A phenylalanine lay at the heart of this site, surrounded by leucines and methionines, with a proline-bearing loop on one side and a partly polar helix on the other. It belonged to the target, a secreted protein from Amycolatopsis.

Target sequence: MHSAVLAMSAAALLSCAACASDTPADPGRHADPAALAWADKVCTGVATGSAKLSQPPAVDDADPVKTRAAMVDFLGRLGSALEDMAGGLHTAGVPPVPDGQSIVDKATGNLTETKTKLAETKAKMEQAKVTDQASLRQVISEADATMGELADPEGPIKDLKANPELDLAFGESATCKRVYGTGA

Starting minibinder, 94 residues: NKELIKKAVKKFREILEKYIKELKKVRKENGKNGDDEELRKKLMEVYREYKNKLKEELDDFLKEDDDDDDVDSLFTIEEYLFFMEKLYFFIYMI

A model of the two together, with the target as the first chain:
Amino acid sequence: MHSAVLAMSAAALLSCAACASDTPADPGRHADPAALAWADKVCTGVATGSAKLSQPPAVDDADPVKTRAAMVDFLGRLGSALEDMAGGLHTAGVPPVPDGQSIVDKATGNLTETKTKLAETKAKMEQAKVTDQASLRQVISEADATMGELADPEGPIKDLKANPELDLAFGESATCKRVYGTGA
Amino acid sequence: NKELIKKAVKKFREILEKYIKELKKVRKENGKNGDDEELRKKLMEVYREYKNKLKEELDDFLKEDDDDDDVDSLFTIEEYLFFMEKLYFFIYMI
Repeated sequence: MHSAVLAMSAAALLSCAACASDTPADPGRHADPAALAWADKVCTGVATGSAKLSQPPAVDDADPVKTRAAMVDFLGRLGSALEDMAGGLHTAGVPPVPDGQSIVDKATGNLTETKTKLAETKAKMEQAKVTDQASLRQVISEADATMGELADPEGPIKDLKANPELDLAFGESATCKRVYGTGA
Repeated sequence: NKELIKKAVKKFREILEKYIKELKKVRKENGKNGDDEELRKKLMEVYREYKNKLKEELDDFLKEDDDDDDVDSLFTIEEYLFFMEKLYFFIYMI
């Protein structure tokens, strides 16, 4: 008779221990604080990288040498932005969710693939002989084909948001909102 | 016709800037809903729309100018901008 009461009493004690957290009362509406802190670190890296892409590439004239230089410069800035995003993911570490290591490994792998293809594209453009409009178009075509191997590139955030708790954290993070949602 | 090329470059720059602004708007609006598949579809629609806008503007300028050097320059600028539009599409997918 008292065994069922003791089990209920143990559950009550666990309820008291959980009083410092509102997570059980509203689990679907607010991110766990650890997940939120993790998302803030990721999006700090994204914010740093995104700032490097605020200026569009130059579109000044039809000079093929200047146009190649503008393309190389922008690809370099994009590569640096991806490094900052990767740095944010590395600093944040393993997200505090089930399968967190697998989730972050997938996001890191996709970002690395994008960065590698971008570096390949930039290198091809730097090495190509550009002397006229036709040679520039050939280089652009080759760069486009190389980037086309990523037909559907995924950023680190998309892979991470597939986890519902991390998706909630990205939606609640002030830093992520500034990058993706409500800010410039 | 250097004045025509300058006019074309200015117009193409405006299209690129509007494109980037529209990509930013779509991502911002989708952030409220969090549906990544819907975001991908909307970004692709903006990409296709602005690629077509650029192509249409090129065609209009080609009607005004048949000089081989000007035609060559216009196609080169178009190819450059198609590549930049694709890069920005990738950025906003991230």

The binder laid its third helix across that residue, target Phe74, while its first helix met the target loop around Val59. All structures and binding outcomes described here were computed, and none was measured. Each mutant was made from, and compared with, the current lead, meaning the best design up to that point.

## Position 27

Arg27Leu scored far below the starting design. In the binder's first helix, arginine had rested against target Tyr180, which leucine hardly reached. A long cationic side chain probably suited that aromatic ring better, although contacts also rearranged around binder Thr76 and Tyr80.

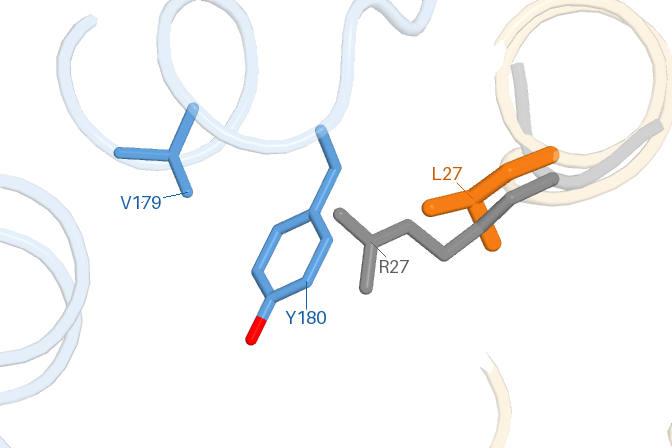
Arg27Leu beside target Val179 and Tyr180, with the old side chain gray, the new one orange and target residues blue. In every panel, a dashed line is a polar contact in that particular model; the text goes by what most predictions agree on, which may be fewer bonds.

## Positions 77 and 88

Ile77Lys + Tyr88Phe brought a large predicted loss. On the third helix, Ile77 had touched target Ala62, and Tyr88 had lain against target Pro57 and Phe74. The mutant could not be placed reliably, so its contacts could not show whether the added charge, the missing hydroxyl or both were responsible.

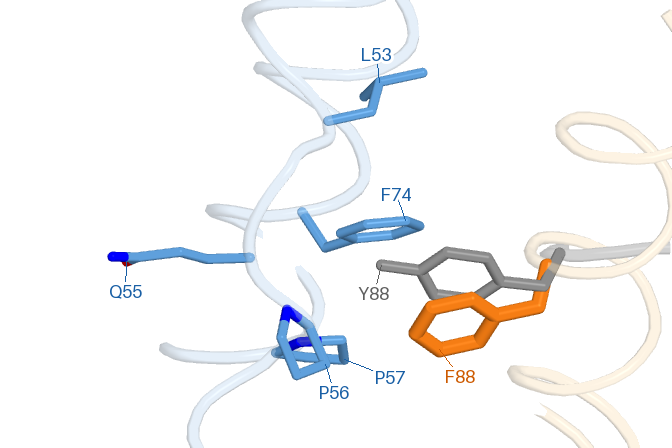
Tyr88Phe with target Leu53, Gln55, Pro56, Pro57 and Phe74.

## Position 94

Ile94Gln outperformed the starting design in silico and became the current lead. The binder's last residue exchanged packing against target Met85 and Gly155 for a hydrogen bond to the backbone of target Pro153, and binder Met93 picked up target Glu154. An amide may have matched this loop's available backbone better than a hydrocarbon did.

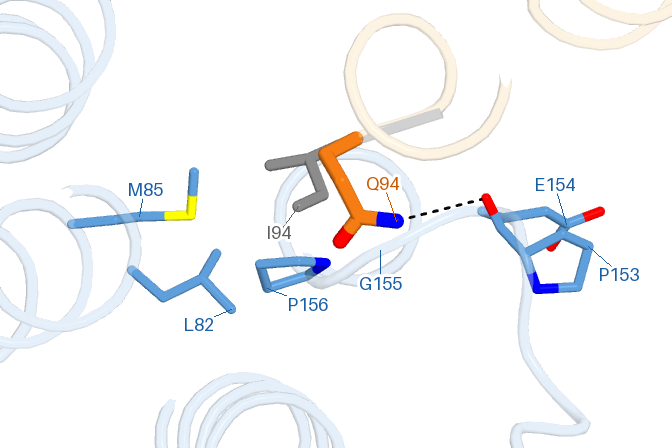
Ile94Gln near target Met85, Pro153, Glu154 and Gly155.

## Position 9

Val9Ala left computed binding essentially unchanged and was not kept. Valine had touched target Asp60 and Asp61, whereas alanine reached only Asp60. Binder Ile5, a turn earlier in the first helix, took up the Asp61 contact, perhaps compensating.

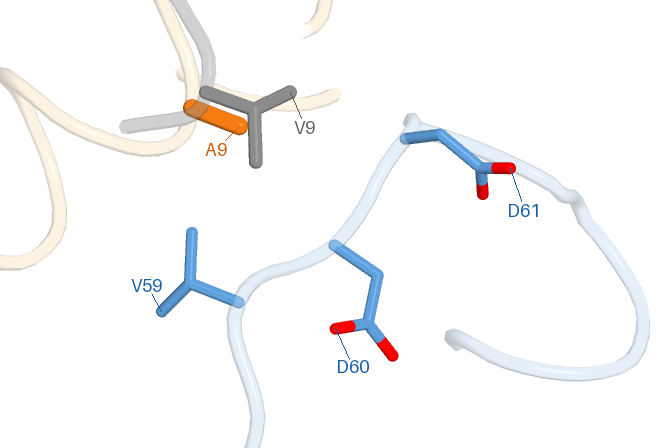
Val9Ala beside target Val59, Asp60 and Asp61.

## Positions 16 and 76

With Leu16Trp + Thr76Trp, computed binding went down sharply. Binder position 16, previously without a steady partner, reached target Pro56, Pro57 and Phe74. Trp76 added packing against target Ala62 and Thr67 but gave up threonine's hydrogen bonds to target Gln133 and Arg137. The binder shifted, and its Asp72 lost its hold on those same two residues. The extra bulk apparently disrupted a polar anchor, though neither replacement was tested alone.

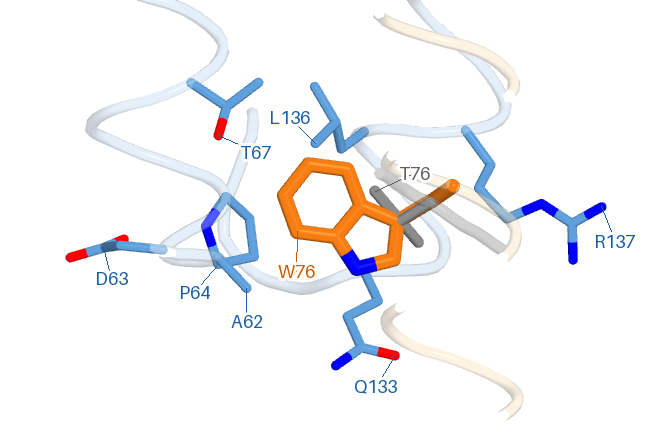
Thr76Trp among target Ala62, Thr67, Gln133, Leu136 and Arg137.

## Positions 75 and 80

Phe75Met + Tyr80Phe scored level with the current lead and was set aside. Either side chain at binder position 75 only grazed target Arg137. Phe80 kept tyrosine's contacts with target Val59, Thr67 and Met71 and added Pro57, suggesting that the ring mattered more than its hydroxyl.

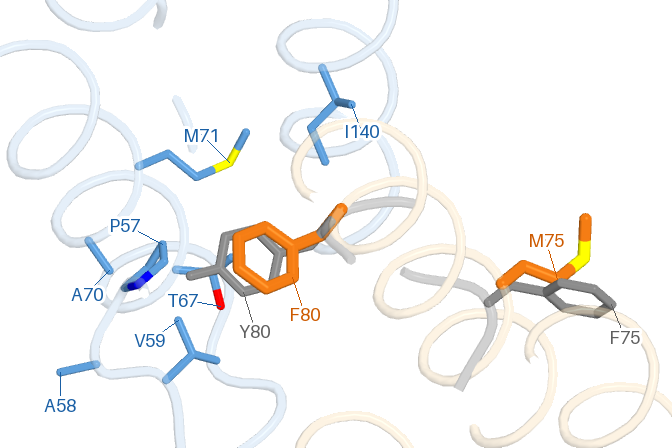
Phe75Met + Tyr80Phe with target Pro57, Val59, Thr67, Met71 and Ile140.

## Positions 13 and 79

Arg13Asn + Glu79Lys gave a predicted gain, and both replacements joined Gln94 in the current lead. In the first helix, Arg13 had by then only brushed target Val59, whereas Asn13 hydrogen-bonded to its backbone. In the third, Lys79 preserved glutamate's packing against target Arg137 and Ile140 and added a hydrogen bond to Ser141. Either new bond could have helped.

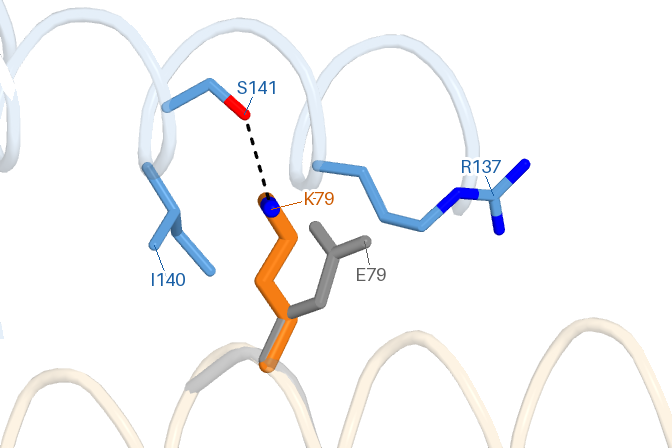
Glu79Lys beside target Arg137, Ile140 and Ser141.

## Position 88

Tyr88Trp was inferior by the score. Tyrosine had hydrogen-bonded to the backbone of target Leu53 and Gln55 while leaning on Pro56 and Phe74. Tryptophan retained the packing and the Leu53 bond but lost the bond to Gln55. The binder also moved, separating its Ser73 from target Gln133, so the larger ring probably fitted this corner less comfortably.

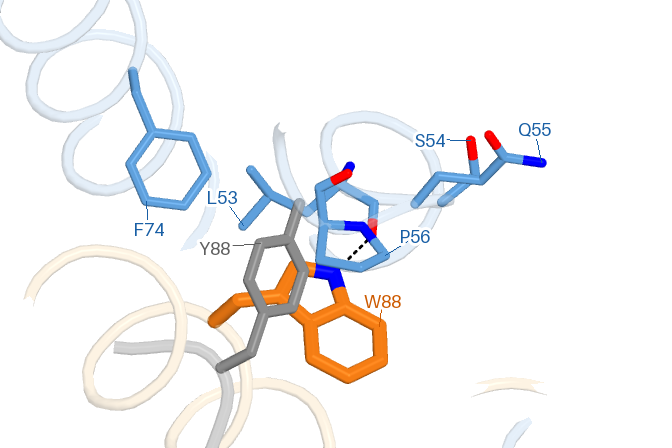
Tyr88Trp with target Leu53, Gln55, Pro56 and Phe74.

## Positions 17 and 79

Glu17Tyr + Lys79Glu made no appreciable predicted difference, and the current lead stood. Tyr17 gave the first helix a contact with target Pro56 that glutamate had lacked, while restoring Glu79 removed the bond to target Ser141. The effects may have cancelled, or both may have been small.

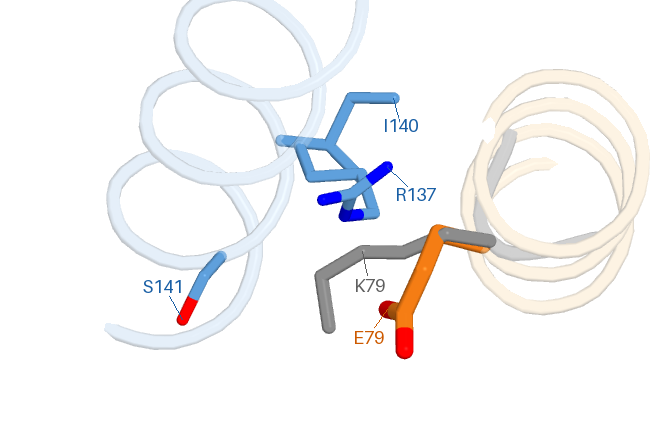
Lys79Glu beside target Arg137, Ile140 and Ser141.

## Positions 40 and 44

Computed binding held steady with Arg40Glu + Met44Lys, which was not adopted. Neither original residue, both in the second helix, had a stable target contact in the current lead. Lys44 made none either, and Glu40 came near the like charge of target Glu154 without evident net cost.

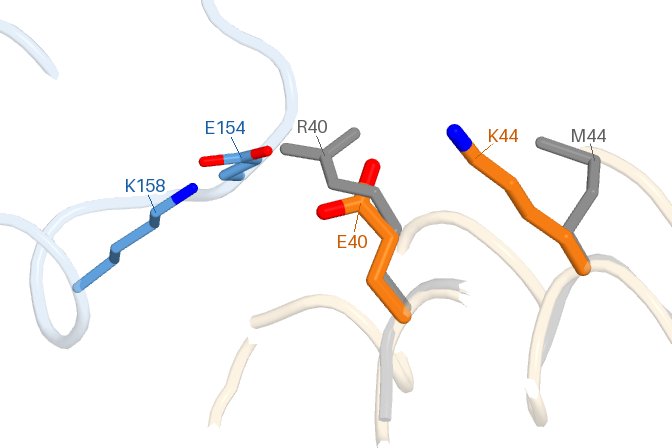
Arg40Glu + Met44Lys with target Glu154 and Lys158.

## Positions 77 and 79

Ile77His + Lys79Glu roughly tied with the current lead in silico and did not replace it. Histidine touched target Val59 instead of Ala62. Glu79 kept target Ile140 but lost Arg137 and Ser141, and binder Asp72 and Thr76 also shed hydrogen bonding. The contacts did not explain why this cost so little.

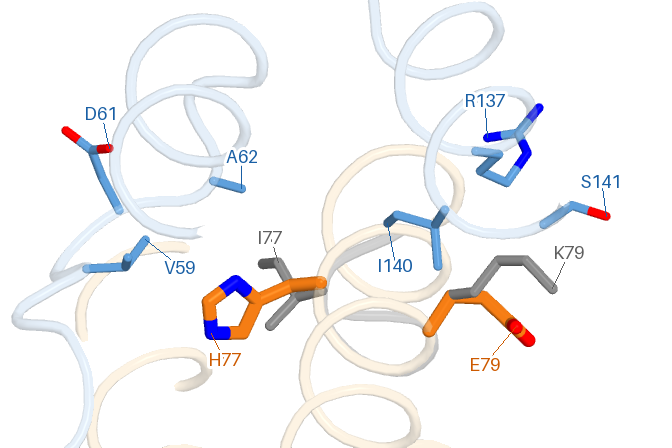
Ile77His + Lys79Glu with target Val59, Ala62, Arg137, Ile140 and Ser141.

## Position 73

Ser73Thr was neutral by the score and was left behind. Near the start of the third helix, serine's hydrogen bond to target Gln133 became a simple packing contact, and binder Thr76 lost its bond to the same glutamine. Those particular bonds therefore seemed dispensable.

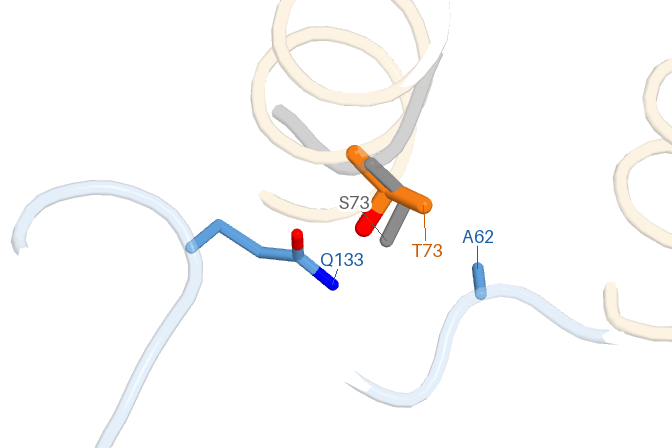
Ser73Thr with target Ala62 and Gln133.

## Positions 90 and 91

Phe90His + Ile91Met underperformed in silico. At the far end of the third helix, Phe90 had covered target Thr114 and Pro153, while histidine met Leu150 instead. Met91 kept isoleucine's contacts with target Leu53 and Leu78 but lost Phe74. A more polar ring, a more flexible chain or both may have loosened this hydrophobic cluster.

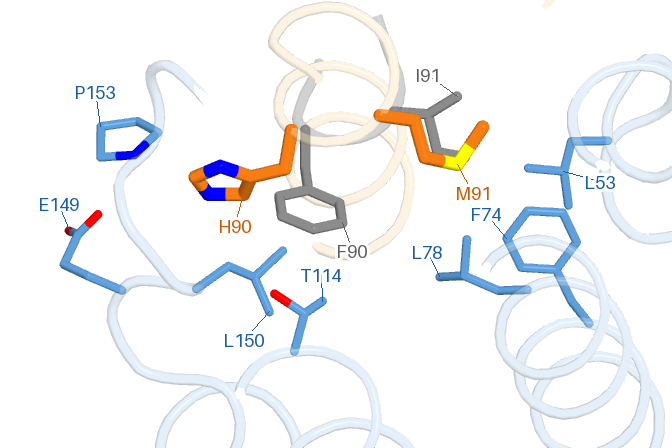
Phe90His + Ile91Met among target Leu53, Phe74, Leu78, Thr114, Leu150 and Pro153.

## Position 16

Leu16Phe scored below the current lead. Both side chains sat against target Pro56, but binder Tyr88 lost its bond to the backbone of target Gln55, and binder Val9 traded target Asp61 for Val59. Extra bulk here plausibly disturbed the fit along the loop, consistent with the earlier mutant containing Trp16.

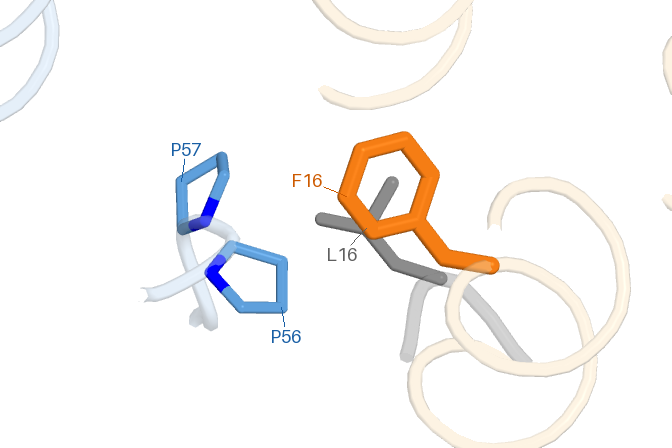
Leu16Phe beside target Pro56 and Pro57.

## Positions 9 and 72

Val9Ile + Asp72His produced neither a predicted gain nor a loss and was not retained. Ile9 extended to target Ala62, which binder Ile77 released. His72 replaced aspartate's salt bridge to target Arg137 with a hydrogen bond and kept the backbone bond, suggesting that a negative charge was not essential there.

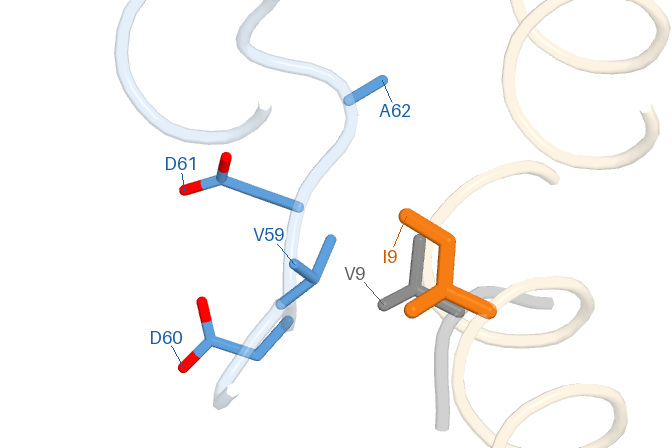
Val9Ile with target Val59, Asp60, Asp61 and Ala62.

## The final design and the target's preferences

The best design carried Arg13Asn + Glu79Lys + Ile94Gln and scored far above the start, with a confidently predicted interface.

Final sequence: NKELIKKAVKKFNEILEKYIKELKKVRKENGKNGDDEELRKKLMEVYREYKNKLKEELDDFLKEDDDDDDVDSLFTIEKYLFFMEKLYFFIYMQ

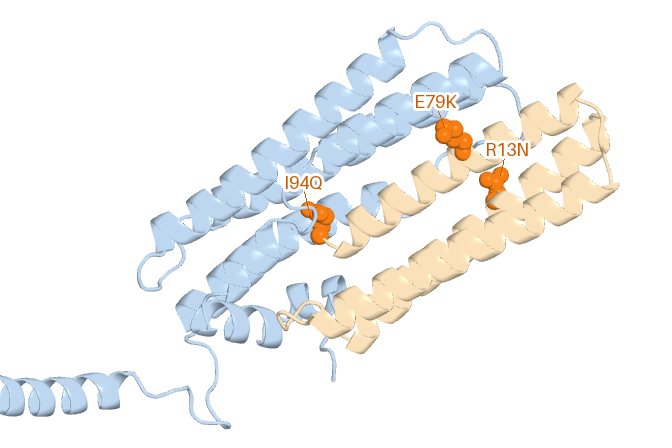
The final complex, with the target pale blue, the binder pale orange and side chains that differ from the start as orange spheres.

The predictions favored a hydrophobic helical face, made of binder Tyr80, Phe83, Met84, Leu87, Tyr88, Phe90 and Ile91, over the patch around target Met71 and Phe74. Position 80 appeared to accept phenylalanine, whereas position 88 did best as tyrosine, which both packed and bonded to the target backbone.

Around that core they favored polar partners: binder Asp72 and Thr76 for target Arg137, binder Lys86 for target Asp144, and the long binder Arg27 for target Tyr180. Glutamine was preferred to isoleucine at position 94, although its bond to target Pro153 did not persist in the final model. Asn13 and Lys79 were favored as a pair; the neutral mutants that restored Glu79 hinted that the backbone-binding asparagine mattered more, without isolating it.

The predictions argued against leucine at binder position 27, aromatic bulk at 16 and tryptophan at 88. They also disfavored the combinations that put tryptophan at 76, lysine at 77 with phenylalanine at 88, or histidine at 90 with methionine at 91. Larger side chains often reached more of the target, but that alone did not raise computed binding.